Client: What surface does this nanobody cover on the DUF1844 domain-containing protein from Verrucomicrobiota?

Target: MAEVQKDTIGSREDTLRFLDLVGLFSTQGMMALGKLANPATGKAEKNLAAAQLFIDMLDMLERKTRNNLTADEAKVLRSALTDLRLMFVEESKASTEPSKSEAQETGTNETKVRFQKKYD

Starting nanobody: QVQLVESGGGSVQAGGSLRLSCAASGYVVIIDGLGWFRQAPGKEREGVAALKRSDGRTYYADSVKGRFTVSLDNAKNTVYLQMNSLKPEDTALYYCAASYIASDRPLDPDSYDYWGQGTQVTVSA

The predicted pose of the binder on its target:
């Protein structure tokens, strides 16, 4: 790395600060996806609108820094984006899938039946 | 930022075992390099064991190979150092260290940016 850069003053410090920023938004994104507990509450709570915001910020950061990152910086940023995007899709599906109580008349059973419902 | 807190140190007789824990908090999602270091009084800090999170590779100093095992619990963001067959020479302050980028030199302290306060291990003859 240093051999390809002419100015190495502050280079390691800049990498650390850059990755702190990536880490901050990735951690906030994970909390918003319900994958990491909020340290203030101790609870993991899903907020997909907030998760999308943090993913969009990292995506913007990637675009604006393109061709200006070290190989390691780019790898960390892209890996974080890939992981967050995959989890966002996964959690979006979980949020839109209702509980199934398919009442096929198998006699069943059930249960509860009785009845909330249903009603109907 | 990343905070690291070690625990599990103590006193043990030679031949005994201890398990150290290092709880990581803060921006832990992108940590890739994790290591255990130790420093005896009057000596330089030395690498003991390390782990690369992204591929699970582990690294050990020759002096501890076969006796110590590093492992990671991703769900708890906690790194462990299992220390078996302890010797008086293992007496030191043990540190946990982390970096966002795993290094080609994982047992070099200069490869790490975040450090814990250390936990004391004392092995009596």
């Amino acid at each position: 790395m240093a051999e390809v850069q002419k100015d190495t003053i502050g280079s390691r410090e800049d990498t650390l600060r850059f990755l702190d920023l990536v880490g901050l938004f990735s951690t906030q994104g994970m909390m918003a996806l319900g994958k990491l507990a909020n340290p203030a509450t101790g609870k993991a709570e899903k907020n997909l609108a907030a998760a999308q915001l943090f993913i969009d910020m990292l995506d913007m950061l990637e675009r604006k820094t393109r061709n200006n990152l070290t190989a390691d910086e780019a790898k960390v940023l892209r890996s974080a984006l890939t992981d967050l995007r995959l989890m966002f899709v996964e959690e979006s599906k979980a949020s839109t899938e209702p509980s199934k109580s398919e009442a096929q008349e198998t006699g069943t059973n059930e249960t509860k039946v009785r009845f909330q419902k249903k009603y109907d | 930022q990343v905070q690291l807190v070690e625990s599990g140190g103590g006193s043990v007789q030679a031949g005994g075992s201890l398990r150290l824990s290092c709880a990581a908090s803060g921006y832990v999602v992108i940590i890739d390099g994790l290591g255990w270091f130790r420093q005896a009084p009057g000596k330089e800090r030395e690498g003991v064991a390390a782990l690369k999170r992204s591929d699970g590779r582990t690294y050990y100093a020759d002096s501890v190979k076969g006796r110590f095992t590093v492992s990671l619990d991703n769900a708890k963001n906690t790194v462990y150092l299992q220390m078996n067959s302890l010797k008086p020479e293992d007496t030191a302050l043990y540190y946990c260290a982390a970096s966002y980028i795993a290094s080609d030199r994982p047992l070099d302290p200069d490869s790490y940016d975040y450090w814990g306060q250390g936990t004391q291990v004392t092995v009596s003859a």

Consultant: A mainly helical patch mixing hydrophobic and charged residues. Numbering runs sequentially along each chain, without an antibody scheme. The binder's CDR1 loop lies over target L19 to M30 and V76, while CDR3 meets target R12, L16, L19, D20 and D72. All structures and outcomes here come from computational predictions of the interface, not from measurement.

Client: What does Y27G in the binder's CDR1 do?

Consultant: Predicted affinity rises. The tyrosine rests against target D20, G23 and L24, whereas glycine only grazes target G23, L24 and T27, and binder I101 loses target L19. Less bulk or a freer backbone may let the loop settle better. This candidate becomes the current lead.

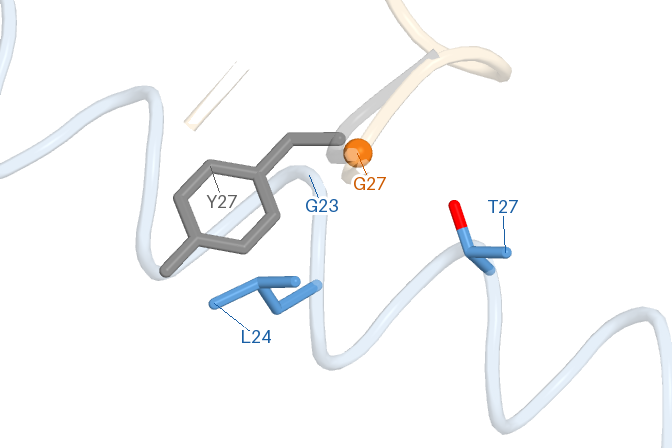
Y27G near target G23, L24 and T27, with the old binder overlaid on the new pose: old side chain gray, new orange, target residues blue. The close-ups each come from a single predicted structure, whose polar contacts are dashed; the description keeps to bonds found in a majority of the models.

Client: And D113F in CDR3?

Consultant: It is predicted to bind more weakly. Phenylalanine keeps the contact with target L16 but cannot form the aspartate's salt bridge to target R12. That loss probably outweighs binder I101 regaining target L19, and D113 stays.

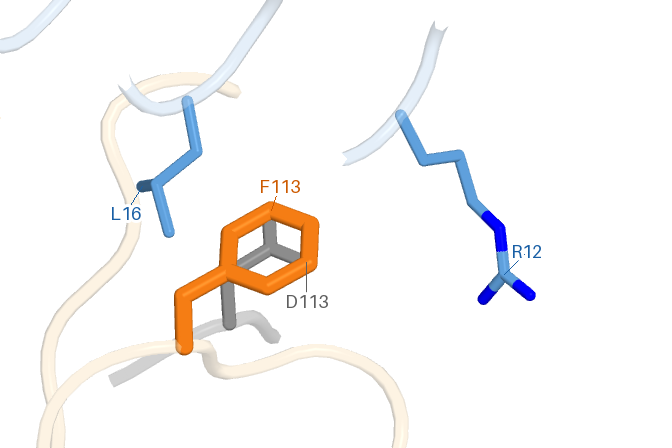
D113F with target R12 and L16.

Client: How about K52R in CDR2?

Consultant: Predicted affinity is essentially unchanged. Neither positively charged side chain has a lasting contact with the target. Although binder I101 recovers target L19, the mutation is not kept.

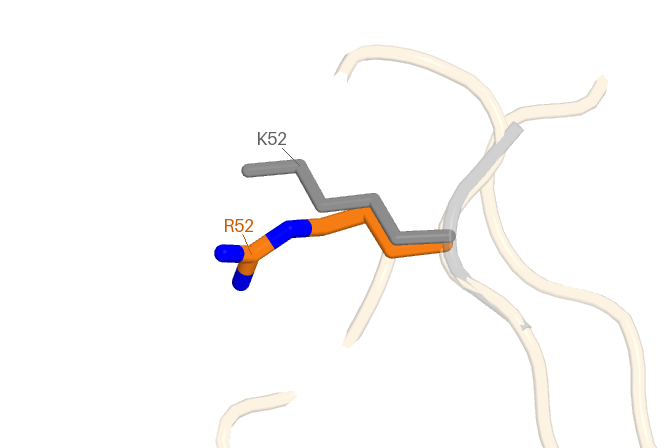
K52R, with no target residue near enough to draw.

Client: What about V29M, D55E and D110E together?

Consultant: Predicted affinity increases, and all three enter the current lead. In CDR1, valine touches target S26, T27 and M30. The longer methionine keeps S26 and M30, reaches target A80 and L84, and hydrogen-bonds through its backbone to target T27. Binder I101 also regains target L19.

Neither residue at CDR2 position 55 engages the target, and CDR3 position 110 loses a faint contact with target R12. Methionine's hydrophobic reach is a plausible cause, but this candidate does not isolate it.

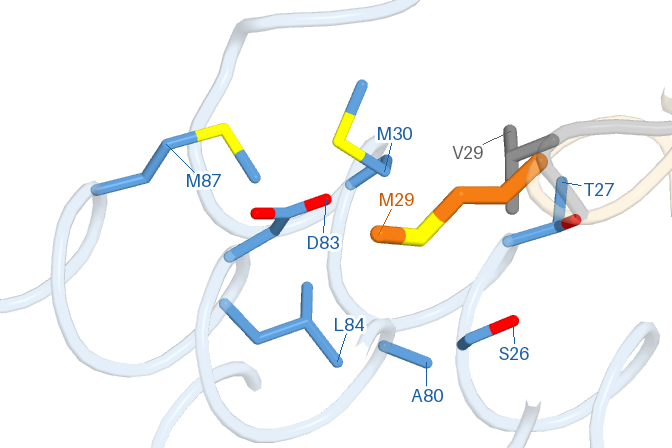
V29M among target S26, T27, M30, A80 and L84.

Client: Next, I30D, Y100H and D113W?

Consultant: Predicted affinity falls sharply, and the binder cannot be placed reliably. In the current lead, I30 in CDR1 nestles among target L19, V22, G23 and V76, a setting likely to disfavor a charge. Y100 in CDR3 covers target L16, L19 and D20 and hydrogen-bonds to D20. Tryptophan also removes the charge that pairs with target R12. Any of these could contribute, and none is kept.

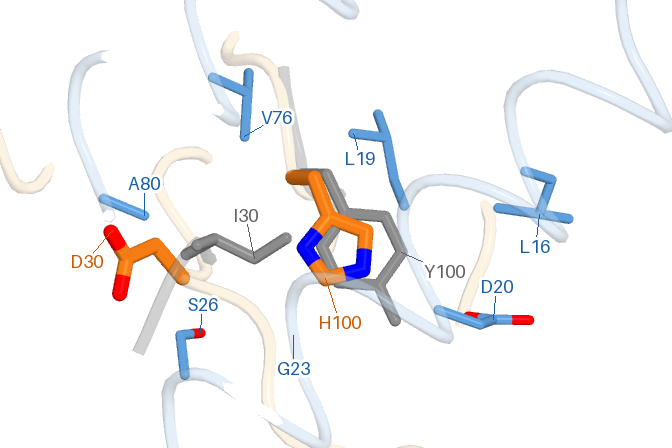
I30D and Y100H overlaid on the earlier pose, near target L16, L19, D20, G23 and V76.

Client: Y100H with Y114N, both in CDR3?

Consultant: This candidate is predicted to bind far more weakly, with no dependable pose, so both tyrosines stay. Each contacts target L16 and hydrogen-bonds to target D20. Smaller polar residues may be unable to do both jobs.

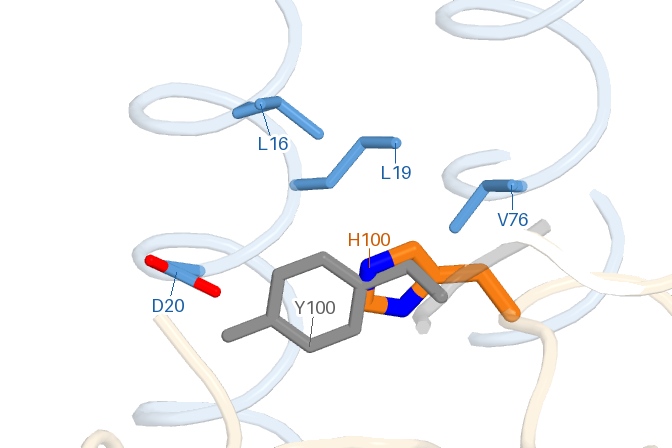
Y100H with target L16, L19 and D20.

Client: What does I30V do alone?

Consultant: Predicted affinity decreases steeply. Valine retains target G23 and V76 but loses L19 and V22. The pose shifts, and binder M29 loses target A80 and L84. Valine is just one carbon smaller, which suggests that filling this hydrophobic spot helps position the whole loop. I30 stays.

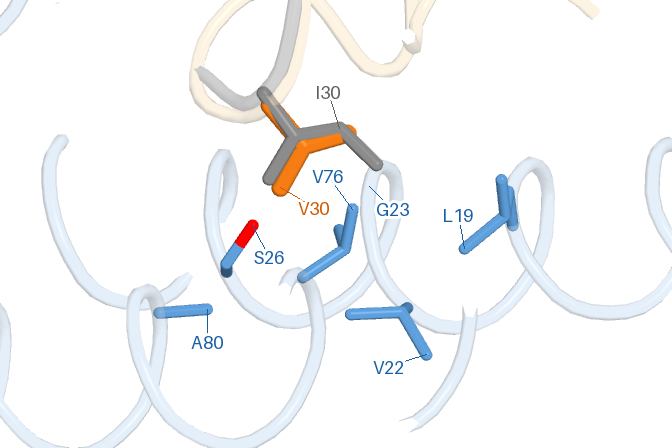
I30V among target L19, V22, G23 and V76.

Client: And I30D with Y100K?

Consultant: Much weaker binding is predicted, and the pose is uncertain. Lysine could in principle pair with target D20, but both mutations put charges where the current lead has nonpolar surface against target L19. That is probably costly, and both are dropped.

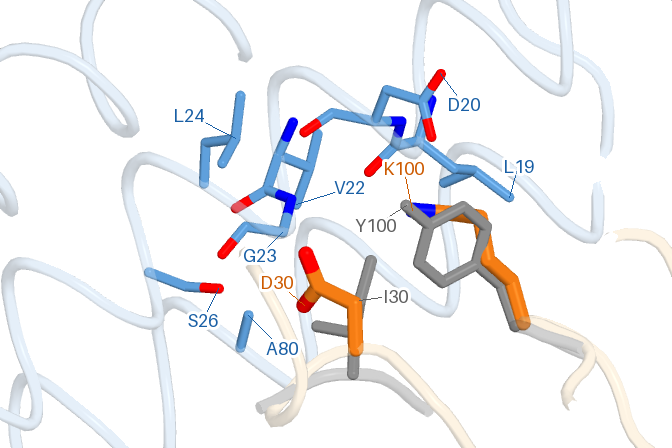
I30D and Y100K overlaid on the earlier pose, near target L19, D20, V22 and G23.

Client: What happens with Y100F and D113F?

Consultant: There is a large fall in predicted affinity, with no trustworthy placement. Phenylalanine keeps a ring at position 100 but lacks the hydroxyl that can bond to target D20, while position 113 loses the charge facing target R12. D113F is unfavorable alone, so the hydroxyl's share is unclear. Neither mutation is kept.

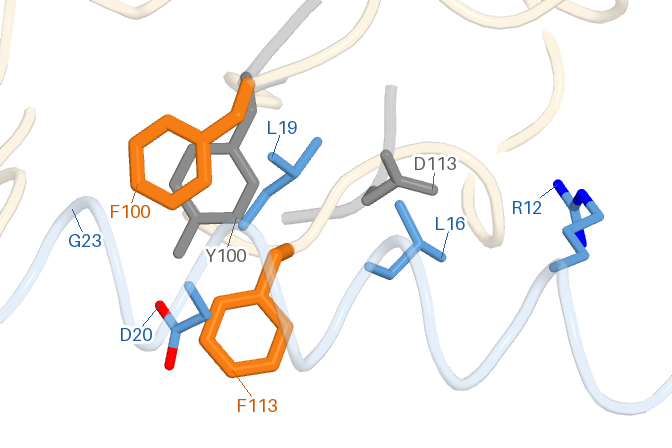
Y100F and D113F with target R12, L16, L19 and D20.

Client: How does G27T fare?

Consultant: Predicted affinity drops heavily. Threonine presses against target G23, which glycine only brushes, but binder V28 and M29 lose their backbone hydrogen bonds to target T27, and M29 loses target A80. The branched side chain seems to disturb its neighbors, so glycine stays.

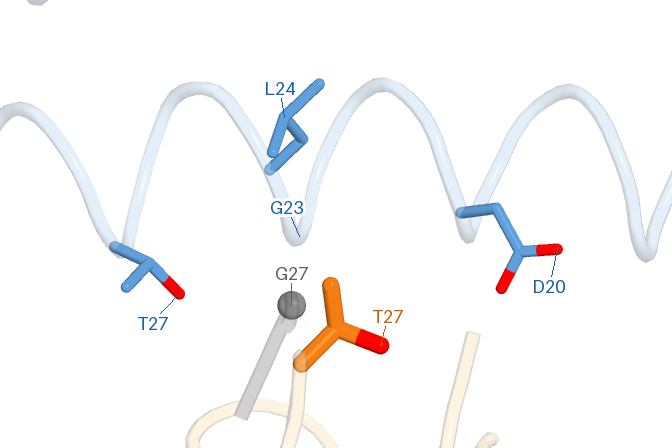
G27T with target D20, G23, L24 and T27.

Client: M29L together with Y100V?

Consultant: The pair is predicted to bind much more weakly and is set aside. With the pose unresolved, the new contacts are unknown. Branched leucine may not match methionine's reach toward target A80 and L84, and valine offers neither a ring for target L16 and L19 nor a hydroxyl for D20.

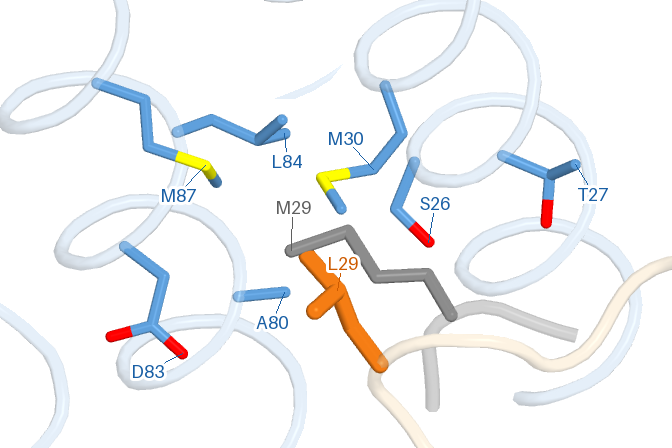
M29L among target S26, T27, M30, A80 and L84.

Client: What about G26S, V28L and Y100L?

Consultant: Predicted affinity decreases greatly, and no credible pose emerges. In the current lead, G26 skims target L24 and T27, and the V28 backbone bonds to target T27. Larger residues might crowd this part of CDR1, while leucine at 100 lacks the hydroxyl for target D20. The effects cannot be separated, and none is carried forward.

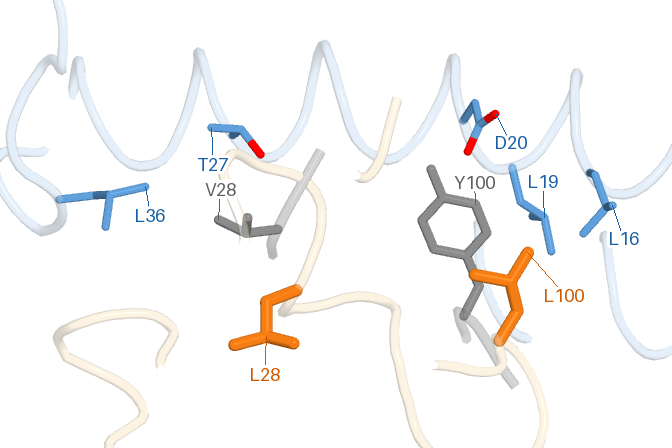
Y100L and V28L with target L16, L19, D20, T27 and L36.

Client: And M29Y with R53K?

Consultant: This candidate is predicted to bind more tightly and becomes the current lead. Tyrosine gives up methionine's contacts with target A80 and L84, but keeps S26, M30 and the backbone bond to T27. It also lies against target T27, L36 and D83, and hydrogen-bonds to D83. A ring with a polar tip plausibly suits this mixed surface. Neither residue at CDR2 position 53 holds a target contact, so tyrosine is the likelier cause, though both change together.

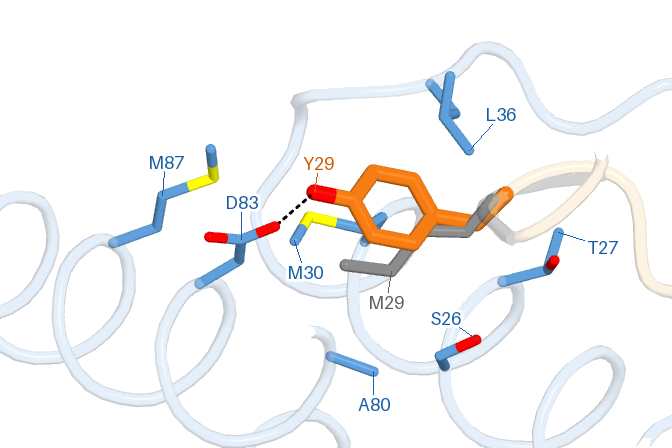
M29Y among target S26, T27, M30, L36 and D83.

Client: What does G27L do?

Consultant: Predicted affinity falls a long way. Leucine makes fuller contact than glycine, meeting target D20, G23 and L24. However, binder Q1 loses its backbone hydrogen bond to target D20, and binder Y29 no longer nestles against target T27. Local gains apparently cost fit elsewhere, and glycine remains.

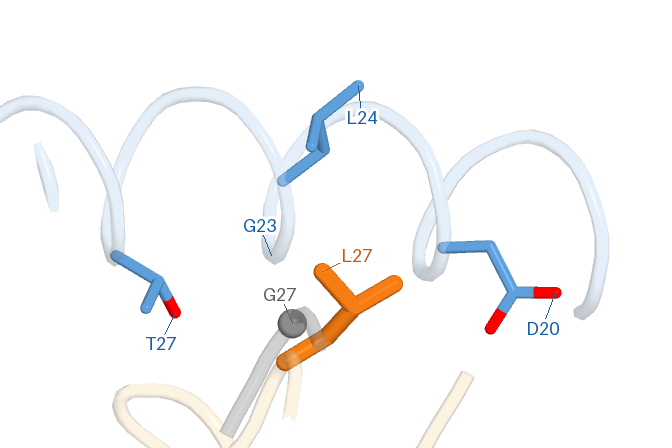
G27L with target D20, G23, L24 and T27.

Client: How about I101V and Y114S in CDR3?

Consultant: Predicted binding is far weaker, so neither is adopted. Valine keeps target D72 but loses L19, and serine gives up tyrosine's contact with target L16 and hydrogen bond to D20. Both side chains may be too short to reach the helix.

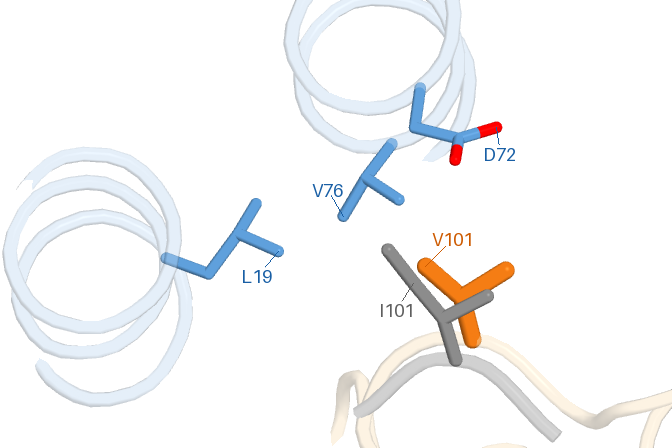
I101V with target L19, D72 and V76.

Client: And G27Q?

Consultant: Predicted affinity decreases sharply. Glutamine leans on target G23 and L24, while binder Y29 loses its close fit with target D83 and binder I30 loses target V22. Aromatic, aliphatic and polar residues all trail glycine here, suggesting a need for space or backbone freedom. G27 stays.

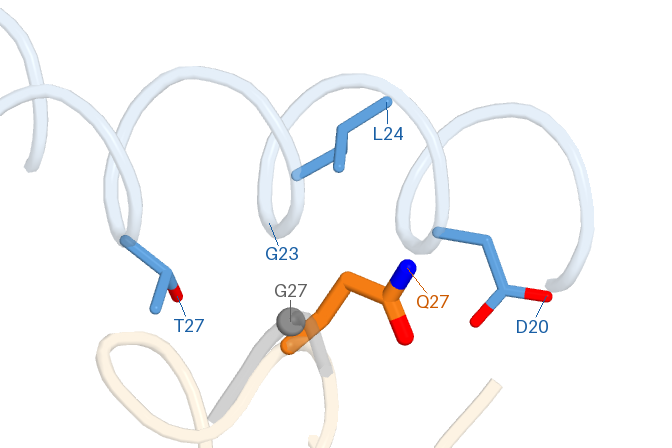
G27Q with target D20, G23, L24 and T27.

Client: What about Y29V?

Consultant: It is predicted to bind more weakly. Valine keeps target S26, T27 and M30 and the backbone bond, but loses L36 and D83, including the hydrogen bond to D83. Binder Y114 also loses target L16. This single mutation supports the value of tyrosine's reach, and Y29 stays.

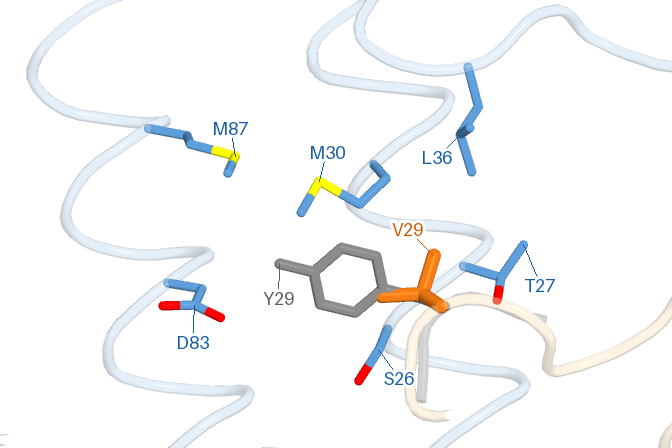
Y29V among target S26, T27, M30, L36 and D83.

Client: Which design is best overall?

Consultant: The one carrying Y27G, V29Y, R53K, D55E and D110E relative to the start. Its interface is confidently modelled, and its predicted affinity is much higher than the starting nanobody's.

Final nanobody: QVQLVESGGGSVQAGGSLRLSCAASGGVYIIDGLGWFRQAPGKEREGVAALKKSEGRTYYADSVKGRFTVSLDNAKNTVYLQMNSLKPEDTALYYCAASYIASDRPLDPESYDYWGQGTQVTVSA

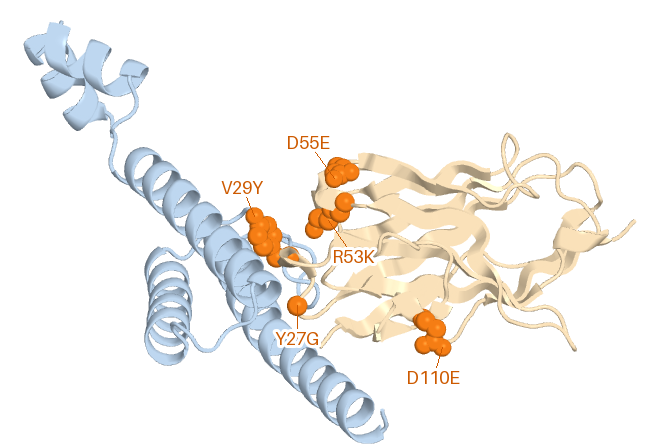
The whole final complex, with the target pale blue, the binder pale orange and the changed side chains as orange spheres.

Client: So what does this target want from a binder?

Consultant: In CDR1, the predictions favor glycine at 27, beside backbone bonds from 28 and 29 to target T27. They favor tyrosine at 29, reaching target L36 and D83, and isoleucine at 30, filling the space among target L19, V22, G23 and V76.

In CDR3, they favor aspartate at 113 facing target R12, isoleucine at 101 against target L19, and tyrosines at 100 and 114 that cover target L16 and bond to D20. Support for those last three is less direct, since they change only alongside other mutations. Binder positions 52, 53, 55 and 110 hold no lasting target contact.

The predictions argue against adding a side chain at 27, shrinking or charging 30, removing the charge at 113, or replacing the contacting tyrosines. An added contact can be a poor trade when its neighbors lose theirs.